# An antibody Fv against a Chromobacterium S1 motif protein

Our target is an S1 motif domain-containing protein from Chromobacterium, or possibly one domain of it.

Here is its sequence: MPGPWQRESVKDGIRLNADVLSIRQTGLLVNQVPMMRLELKVWQDGFSRELTIEQLIDLGNMPRAGEKVEIMVDRHDPSRASYLRLAPAGDAPATRFP

And here is the antibody Fv we start from: VH: QVQLVQSGAEVKKPGASVKVSCKASGYTFTDYLIHWVRQAPGQGLEWIGYIDPDDGDTYYNQKFKNRVTMTRDTSTSTAYMELSRLRSEDTAVYYCARGPLWSDWAPRAMNIWGQGTTLTVSS VL: DIQMTQSPSSLSASVGDRVTITCKASQSVTKGSTSYLNWYQQKPGKAPKLLIYAASNLLSGVPSRFSGSGSGTDFTLTISPVQAEDFATYYCQQGLSDSLTFGAGTKLELK

Co-folded model of the target and the binder:
């Protein structure tokens, strides 16, 4: 059985970095895992776009506003994305700007 | 570091063909389109086409459609552009450039460019 | 194809000036709220460098003295104040149609 973080997850996609602009609970819980609403600033090649997602996020993998994260963006529909994890520390240009 | 490194300058006679290479490094080659753009001496930029390195799909400017072939080798992260039946008017610097897959994300802007390959076509 | 007309073809400016370069498309390059219009800078012997995407979005790392505006068919690149390193040729490019096209360029020269 897929875990809550795998429900509706993007499987065929491109891994990108994003900044968490805001995050809040929606009030929905599934198996004690909260549905979170994230507003993200997503970076590709120095371009940015704001994206809002809702996703069940395990408490052990919970990001905060202001943090840098990795997401998976659907190859065919870039409005669909999944939060993966906090981004590794570092200022690699390829993660924000080429 | 993200970069595109192109093959060296070419000198060709009219009627010949040329194949320019563009080696990508520092990123996942199949996650971005590769565009080809040329610039004749003293002139502006002219878009030739693009290739999606993931599936090899291409789209060509109609001006070049019968003479251009774009390919790639994912094992070497290298894109190629071949232009056939060369004329003196094909004398130009040829650039490869990387752009996003999705047009609605970033309106087919090209942020990373190769250094250019000079082609001279003369009798 | 969508034709892109830039004006002026060249202009002279001093460091500190405000300059404006225009770009006109033969048909609208705006779809919904997104304008498919990009601006590049090119110095002699170098590849073009992207400055602005989607008409008004400054690429990360590009100085804030560059700005873009416009929609539909009429677009403007503004440099204020001009710096010594800004003398170059500037190109607009539309990305709405399947076949991309560039303007002919505007050369910015030191007065």
């Amino acid at each position: 059985m897929p875990g809550p973080w795998q429900r509706e997850s993007v499987k065929d996609g491109i891994r990108l970095n994003a900044d968490v602009l805001s995050i809040r609970q929606t009030g929905l819980l599934v198996n004690q895992v909260p549905m979170m609403r994230l507003e993200l600033k997503v970076w590709q090649d120095g371009f940015s776009r704001e994206l809002t997602i809702e996703q069940l996020i395990d408490l052990g993998n919970m990001p905060r506003a202001g943090e840098k994260v990795e997401i998976m963006v659907d190859r065919h529909d870039p409005s669909r994305a999944s939060y993966l994890r906090l981004a590794p520390a570092g200022d690699a240009p390829a993660t924000r700007f080429p | 570091q993200v970069q595109l490194v192109q093959s060296g300058a070419e000198v060709k006679k009219p009627g010949a063909s040329v194949k320019v290479s563009c080696k990508a490094s520092g990123y996942t080659f199949t996650d971005y389109l590769i565009h080809w753009v040329r610039q004749a001496p003293g002139q502006g930029l002219e878009w030739i086409g693009y290739i999606d390195p993931d599936d090899g799909d291409t789209y060509y400017n109609q001006k070049f459609k019968n003479r251009v072939t774009m390919t790639r080798d994912t094992s070497t992260s290298t894109a190629y552009m071949e232009l056939s039946r060369l004329r003196s008017e094909d004398t130009a610097v040829y650039y490869c450039a990387r752009g996003p897959l999705w047009s609605d994300w970033a309106p087919r802007a090209m942020n990373i460019w190769g250094q250019g390959t000079t082609l001279t076509v003369s009798s | 194809d969508i034709q892109m007309t830039q004006s002026p073809s060249s202009l002279s400016a001093s460091v500190g000036d405000r300059v404006t370069i225009t770009c006109k498309a033969s048909q609208s390059v705006t779809k919904g709220s997104t304008s498919y219009l990009n601006w590049y800078q090119q110095k002699p012997g170098k590849a073009p460098k992207l400055l602005i995407y989607a008409a008004s979005n400054l690429l990360s790392g590009v100085p804030s003295r560059f700005s873009g505006s416009g929609s539909g068919t009429d677009f403007t690149l503004t440099i204020s104040p001009v710096q010594a390193e800004d003398f170059a040729t500037y190109y607009c490019q539309q990305g709405l149609s399947d076949s991309l096209t560039f303007g002919a360029g505007t050369k910015l020269e030191l007065k």

The site combines strand residues, including Ile14, Leu16, Val42, Gln44, Phe47 and Arg49, with loop residues such as Asp45, Arg75 and Pro78. Target residues carry no prefix, while H: and L: mark the binder's heavy and light chains, each numbered sequentially. Every structure and every effect on binding that I describe is computed rather than measured.

At the outset, H:Trp102 and H:Trp105 of CDR-H3 cover the nonpolar patch around Leu16 and Pro78. Other CDR-H3 residues join the light chain around Phe47, while CDR-H1 and CDR-H2 meet Arg75. Each candidate is built on the best design so far, which I call the incumbent.

## CDR-H3 and its neighbour, CDR-H1

We begin with H:Leu101Tyr + H:Ala106Arg. The leucine rests against Ile14 and Arg75, and the alanine against Phe47. With this pair installed, the Fv is predicted to be a far inferior binder. It cannot be placed reliably on the target, so I can only suspect that one or both larger side chains lack room.

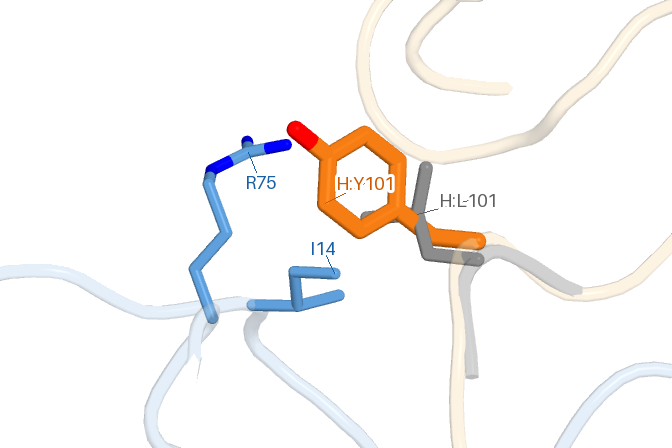
H:Leu101Tyr is laid onto the earlier pose near Ile14 and Arg75, with the old side chain gray, the new one orange and target residues blue. Here and below, any dashes link polar atoms that lie close in one sampled model; a bond that most other predictions lack is treated as absent in the text.

Next comes H:Tyr32Thr + H:Trp102Asn. The tyrosine leans on Gln44; the tryptophan covers Ile14, Val73, Arg75 and Pro78 and hydrogen-bonds to the Arg75 backbone. So altered, the binder has a looser predicted grip. Threonine only grazes Asp45, and asparagine keeps just Pro78. Removing both aromatic side chains probably gives up too much buried surface.

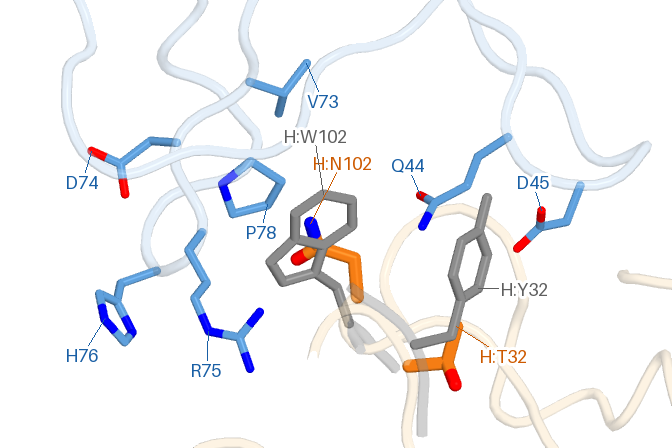
H:Tyr32Thr + H:Trp102Asn appears with Gln44, Asp45, Val73, Arg75 and Pro78.

Now take H:Gly26Asn + H:Gly99Ser, in CDR-H1 and CDR-H3, where neither glycine has a lasting contact with the target. The pair is expected to improve binding, and this candidate becomes the incumbent. The new residues make no steady contact either, but neighbouring H:Pro100 now reaches Gln44. Replacing flexible glycines may settle the loops, though the contacts alone explain little.

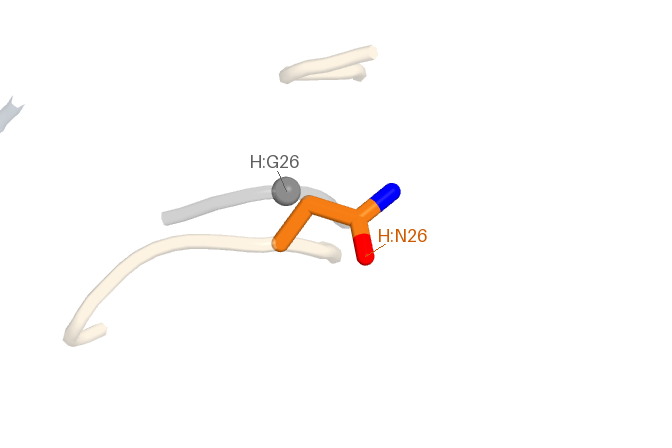
H:Gly26Asn is shown with no target residue near enough to draw.

On that background we try H:Asp31Tyr + H:Tyr32Leu. The aspartate touches Ile14 and forms a salt bridge with Arg75, while the tyrosine now lies against Gln44 and Asp45. These substitutions are expected to raise affinity for the target, and both carry forward. H:Tyr31 keeps Ile14, hydrogen-bonds to the Arg15 backbone, and uses its own backbone to bond with Gln44. H:Leu32 preserves the packing at its position. The new bonds plausibly outweigh the loss of the salt bridge, the H:Pro100 contact with Gln44, and light-chain contacts with Gly46 and Ser48.

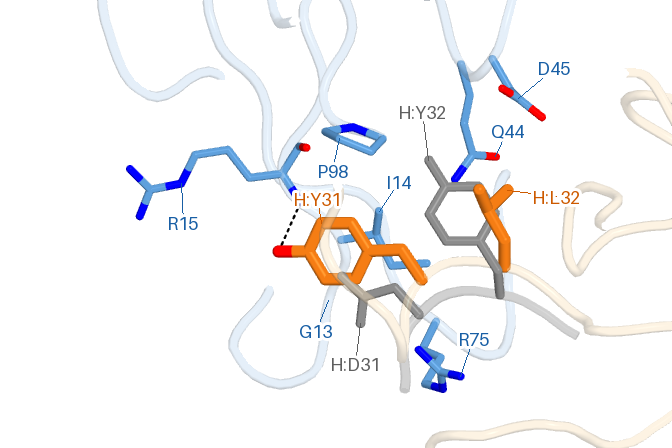
H:Asp31Tyr + H:Tyr32Leu is drawn among Ile14, Arg15, Gln44, Asp45 and Arg75.

What about H:Tyr27His + H:Leu101Lys? The tyrosine has no regular partner on the target, and the leucine sits against Arg75. The way I see it, the prediction is a large loss for binding. Neither new residue holds a contact, and the binder shifts, gaining light-chain contacts while H:Thr30 and H:Tyr31 lose their hydrogen bonds. Lysine may be unwelcome beside arginine, but tyrosine here also belongs to a losing pair, so leucine's compact, nonpolar shape may be what matters.

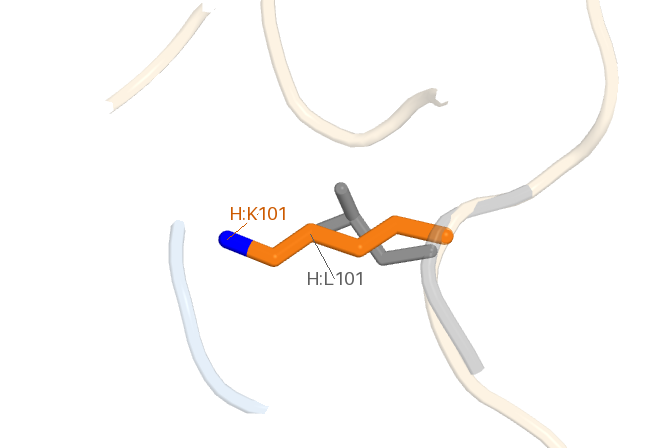
H:Leu101Lys is shown with the old binder laid onto the new pose and no target residue within drawing range.

## The surface between Arg49 and Arg75

Consider H:Trp102His + H:Trp105His. In the incumbent, H:Trp102 spans Ile14, Leu16, Val73, Arg75 and Pro78, and H:Trp105 spans Leu16, Val42, Gln44, Ser48 and Arg49. With the histidines installed, we have an inferior binder by prediction. H:His102 bonds to the backbones of Asp74 and Arg75 and still touches Arg75 and Pro78, while H:His105 keeps Gln44 and Arg49. The smaller rings miss the target's aliphatic side chains, which is the likely cost.

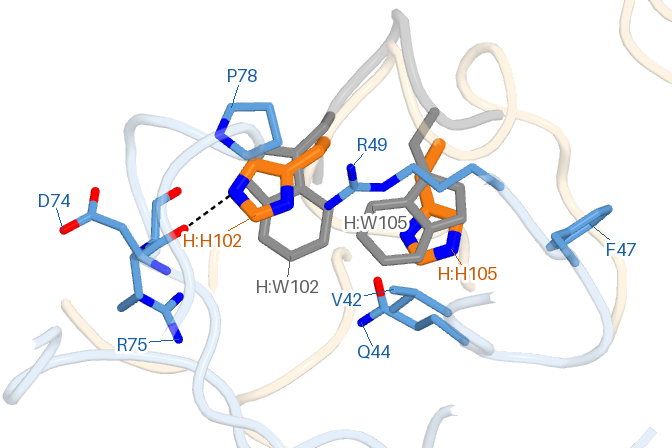
H:Trp102His + H:Trp105His appears beside Val42, Gln44, Arg49, Asp74, Arg75 and Pro78.

The binder is next altered by H:Trp105Leu + H:Asn111Met, replacing that same broad ring and a CDR-H3 asparagine that touches Phe47 and bonds to the Asp45 backbone. Its modelled grip is greatly loosened. Leucine retains only Gln44 and Arg49. Methionine reaches Gly46, Phe47 and Phe97 but gives up the hydrogen bond. Being hydrophobic is apparently not enough without a matching shape.

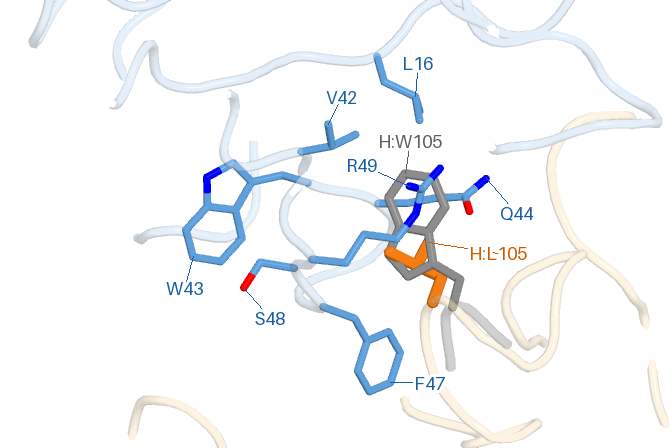
H:Trp105Leu is framed by Leu16, Val42, Gln44, Phe47, Ser48 and Arg49.

Then we have H:Asp52Glu + H:Trp105Glu. The CDR-H2 aspartate forms a salt bridge with Arg75 in the incumbent, and the tryptophan covers Leu16 and Val42. This pair is expected to weaken binding severely. No trustworthy arrangement of the complex emerges, so there are no contacts to read. My guess is that a carboxylate suits the nonpolar patch poorly, even with Arg49 nearby.

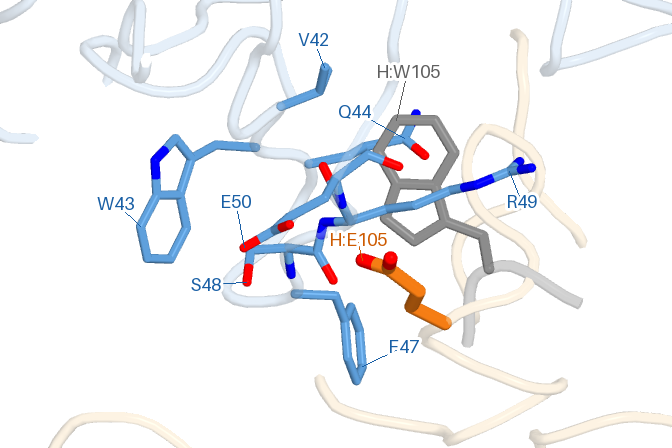
H:Trp105Glu is laid onto the earlier pose near Val42, Gln44, Phe47, Arg49 and Glu50.

H:Thr30Tyr + H:Asp54Asn changes residues that both engage Arg75, the threonine through its backbone and the aspartate through packing and a salt bridge. These substitutions are expected to lower affinity sharply. Neither replacement keeps a steady contact. H:Tyr31 trades its hydrogen bonds for contact with Gly13 and Arg75, and H:Leu32 leaves Gln44. The missing charge, the added bulk, or both may be unseating CDR-H1.

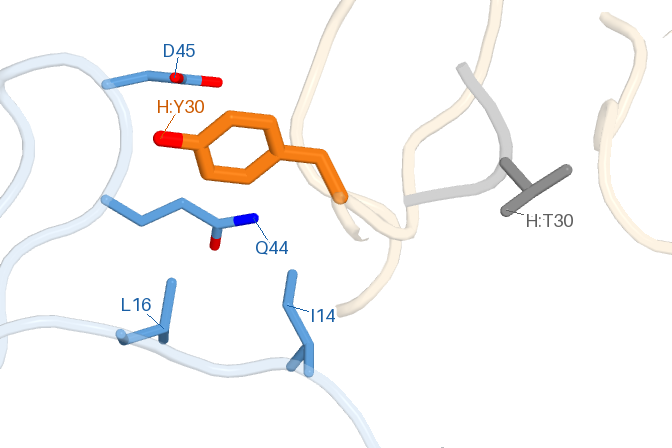
H:Thr30Tyr is shown near Ile14, Leu16, Gln44 and Asp45, with the old binder laid onto the new pose.

In H:Tyr27Val + H:Trp105Ile, we exchange a tyrosine without steady contacts and the tryptophan that stretches from Leu16 to Arg49. As I read the computation, this is a large loss for binding. Valine stays out of contact, isoleucine meets only Arg49 and Pro78, and H:Leu32 comes away from Gln44 and Asp45. Again, a smaller side chain seems unable to cover what the indole ring covers.

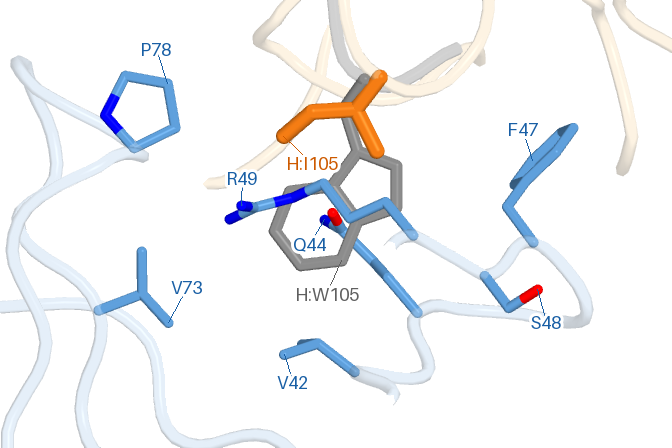
H:Trp105Ile is drawn with Val42, Gln44, Phe47, Arg49, Val73 and Pro78.

## Around Asp45 and Phe47

Our next candidate is H:Arg98Tyr + H:Leu101Tyr, both in CDR-H3. The arginine forms a salt bridge with Asp45, and the leucine contacts Arg75. With both tyrosines installed, the binder is predicted to prove far inferior. H:Tyr98 touches and hydrogen-bonds to Asp45, while H:Tyr101 hardly reaches Arg75. The light chain gains contacts, but H:Tyr31 loses its hydrogen bonds. A neutral bond may be a poor exchange for a charge pair, although losing the leucine could matter as much.

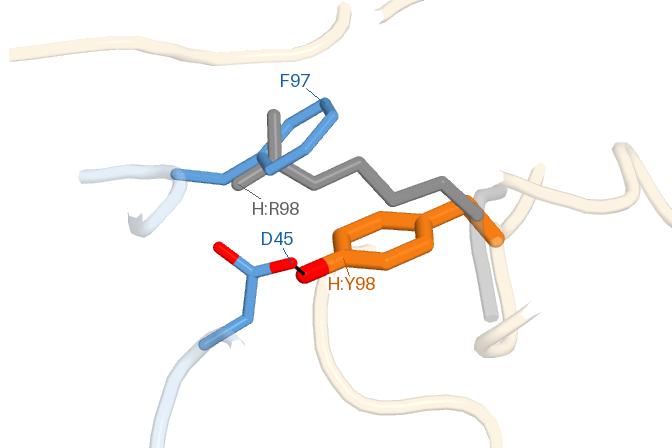
H:Arg98Tyr appears next to Asp45 and Phe97.

Now we alter the binder by H:Leu32Asn + H:Asp104Trp. The leucine lies along Gln44 and Asp45, and the CDR-H3 aspartate pairs with the charge of Arg49. The computed grip becomes much looser. Asparagine bonds to Asp45 but loses the packing. Tryptophan rests on Arg49 and Pro78, with its backbone bonded to Arg49. I infer that these contacts do not repay the lost salt bridge and the lost cover over Gln44.

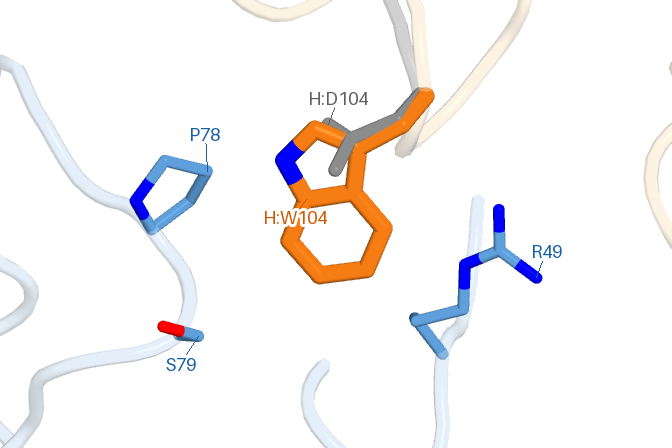
H:Asp104Trp is shown with Arg49, Pro78 and Ser79.

Take H:Pro100Gly + H:Asn111Gly. Both original residues flank Phe47, and the asparagine also bonds to the Asp45 backbone. The pair is expected to weaken binding greatly. The glycines only brush the target around Asp45, and neither holds Phe47. The binder moves, bringing H:Trp102 against Gln44 and breaking the bond from H:Tyr31 to that residue. Lost packing and a floppier loop probably both contribute.

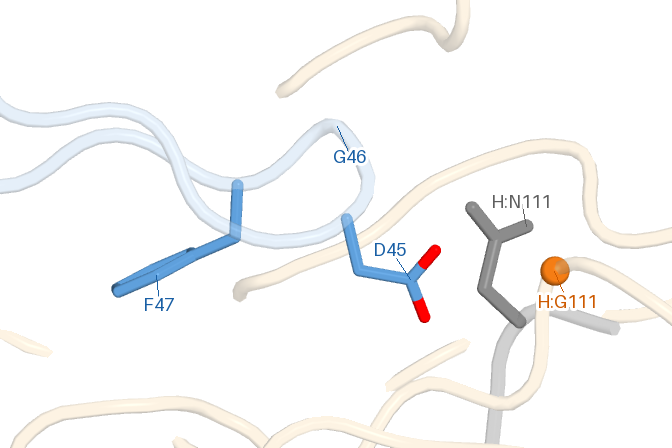
H:Asn111Gly is drawn beside Asp45, Gly46 and Phe47.

With H:Thr30Leu + H:Leu32Asp, we revisit the threonine whose backbone bonds to Arg75 and the leucine over Gln44 and Asp45. This combination is expected to lower affinity substantially. H:Leu30 keeps the backbone bond, but H:Asp32 finds no lasting partner. In the shifted complex, H:Tyr31 loses its hydrogen bonds and H:Asp54 its salt bridge, despite some new packing elsewhere. A short side chain at H:32 likely sacrifices packing, and this one may also be repelled by Asp45.

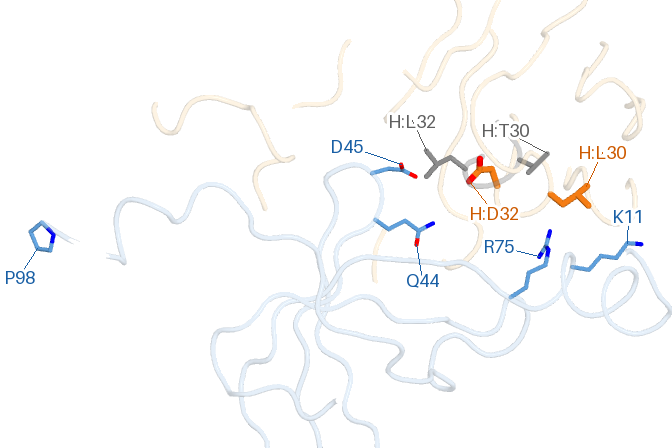
H:Thr30Leu + H:Leu32Asp appears with Lys11, Gln44, Asp45, Arg75 and Pro98.

Next is H:Thr30Ile + H:Asn111Glu. Recall that the threonine's backbone engages Arg75, while the asparagine engages Phe47 and the Asp45 backbone. The way I see it, this is a predicted loss for binding. Isoleucine preserves the backbone bond. Glutamate keeps Phe47 but loses the hydrogen bond and brings its negative charge close to Asp45, which H:Leu32 no longer touches. The longer, charged side chain may fit this corner badly, though I cannot separate its effect from the isoleucine's.

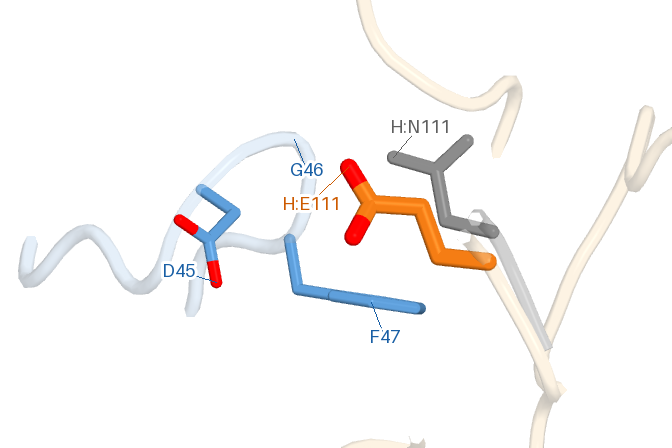
H:Asn111Glu is shown alongside Asp45, Gly46 and Phe47.

Now consider H:Leu32Tyr + H:Asn111Asp, changing the leucine over Gln44 and Asp45 and that same asparagine beside Phe47. With these installed, the Fv is predicted to be a superior binder, and it becomes the incumbent. The restored tyrosine lies against Gln44 and hydrogen-bonds to Asp45. H:Trp102 adds a bond to the Asp74 backbone, L:Tyr53 regains the Ser48 backbone, and L:Leu59 regains Gly46.

Notice that H:Asp111, still against Phe47, also puts a negative charge near Asp45, so that charge alone does not rule a candidate out. Perhaps aspartate fits because it is asparagine's size, or perhaps the tyrosine compensates for it.

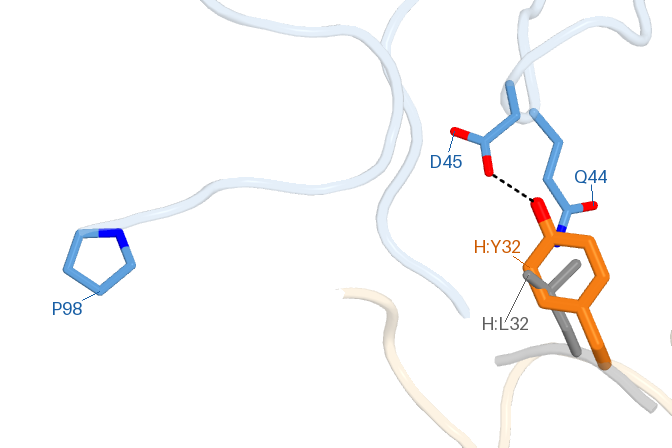
H:Leu32Tyr is drawn with Gln44, Asp45 and Pro98.

## The rim near Asp12 and Arg75

From this incumbent we make H:Asn26Pro + H:Asp54Arg. The asparagine just skims Phe97, while the aspartate lies against Arg75 in a salt bridge. The binder's predicted grip is loosened by the change. Proline has no steady contact. Arginine finds a new salt bridge with Asp12 but remains against the positively charged Arg75. That repulsion may outweigh the gain, and proline may also constrain CDR-H1 unfavorably.

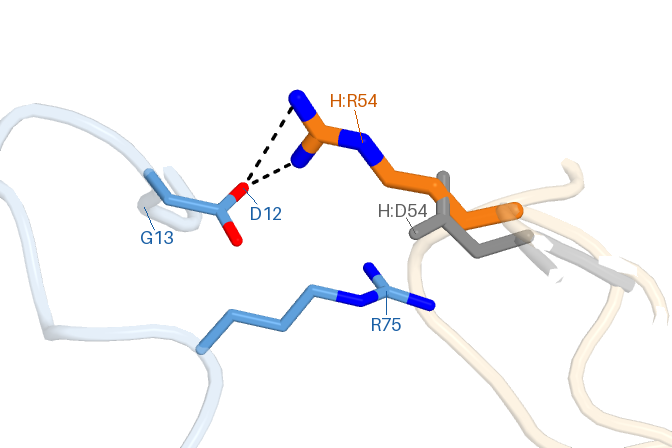
H:Asp54Arg appears near Asp12, Gly13 and Arg75.

## The interface as a whole

The best design carries H:Gly26Asn + H:Asp31Tyr + H:Gly99Ser + H:Asn111Asp, with H:Tyr32 restored and the light chain unchanged. It is predicted to bind far better than the start, with a confidently modelled interface.

Here is its sequence: VH: QVQLVQSGAEVKKPGASVKVSCKASNYTFTYYLIHWVRQAPGQGLEWIGYIDPDDGDTYYNQKFKNRVTMTRDTSTSTAYMELSRLRSEDTAVYYCARSPLWSDWAPRAMDIWGQGTTLTVSS VL: DIQMTQSPSSLSASVGDRVTITCKASQSVTKGSTSYLNWYQQKPGKAPKLLIYAASNLLSGVPSRFSGSGSGTDFTLTISPVQAEDFATYYCQQGLSDSLTFGAGTKLELK

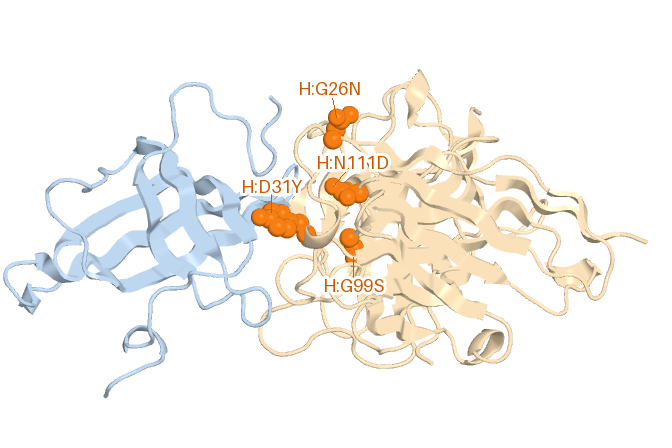
The final complex shows the target in pale blue and the binder in pale orange, with side chains that differ from the start as orange spheres.

So what does this target want? Substitutions come in pairs here, so every single-position lesson is an inference. The predictions favor tryptophans at H:102 and H:105 over the nonpolar patch, with leucine at H:101. They favor opposite charges around it: H:Asp52 and H:Asp54 for Arg75, H:Asp104 for Arg49, and H:Arg98 for Asp45.

In CDR-H1, they favor threonine at H:30, tyrosine at H:31 to reach the Arg15 backbone, and tyrosine or leucine at H:32 to cover Gln44. Asparagine at H:26 and serine at H:99 are favored together, probably indirectly. Phe47 stays enclosed by H:Pro100, H:Ala106, H:Ala109, L:Leu50, L:Tyr53 and L:Leu59, with a short asparagine or aspartate at H:111.

The predictions argue against shrinking the tryptophans, putting short polar residues at H:32, stripping or enlarging the heavy-chain side chains around Phe47, and neutralizing or reversing the charges that form those salt bridges.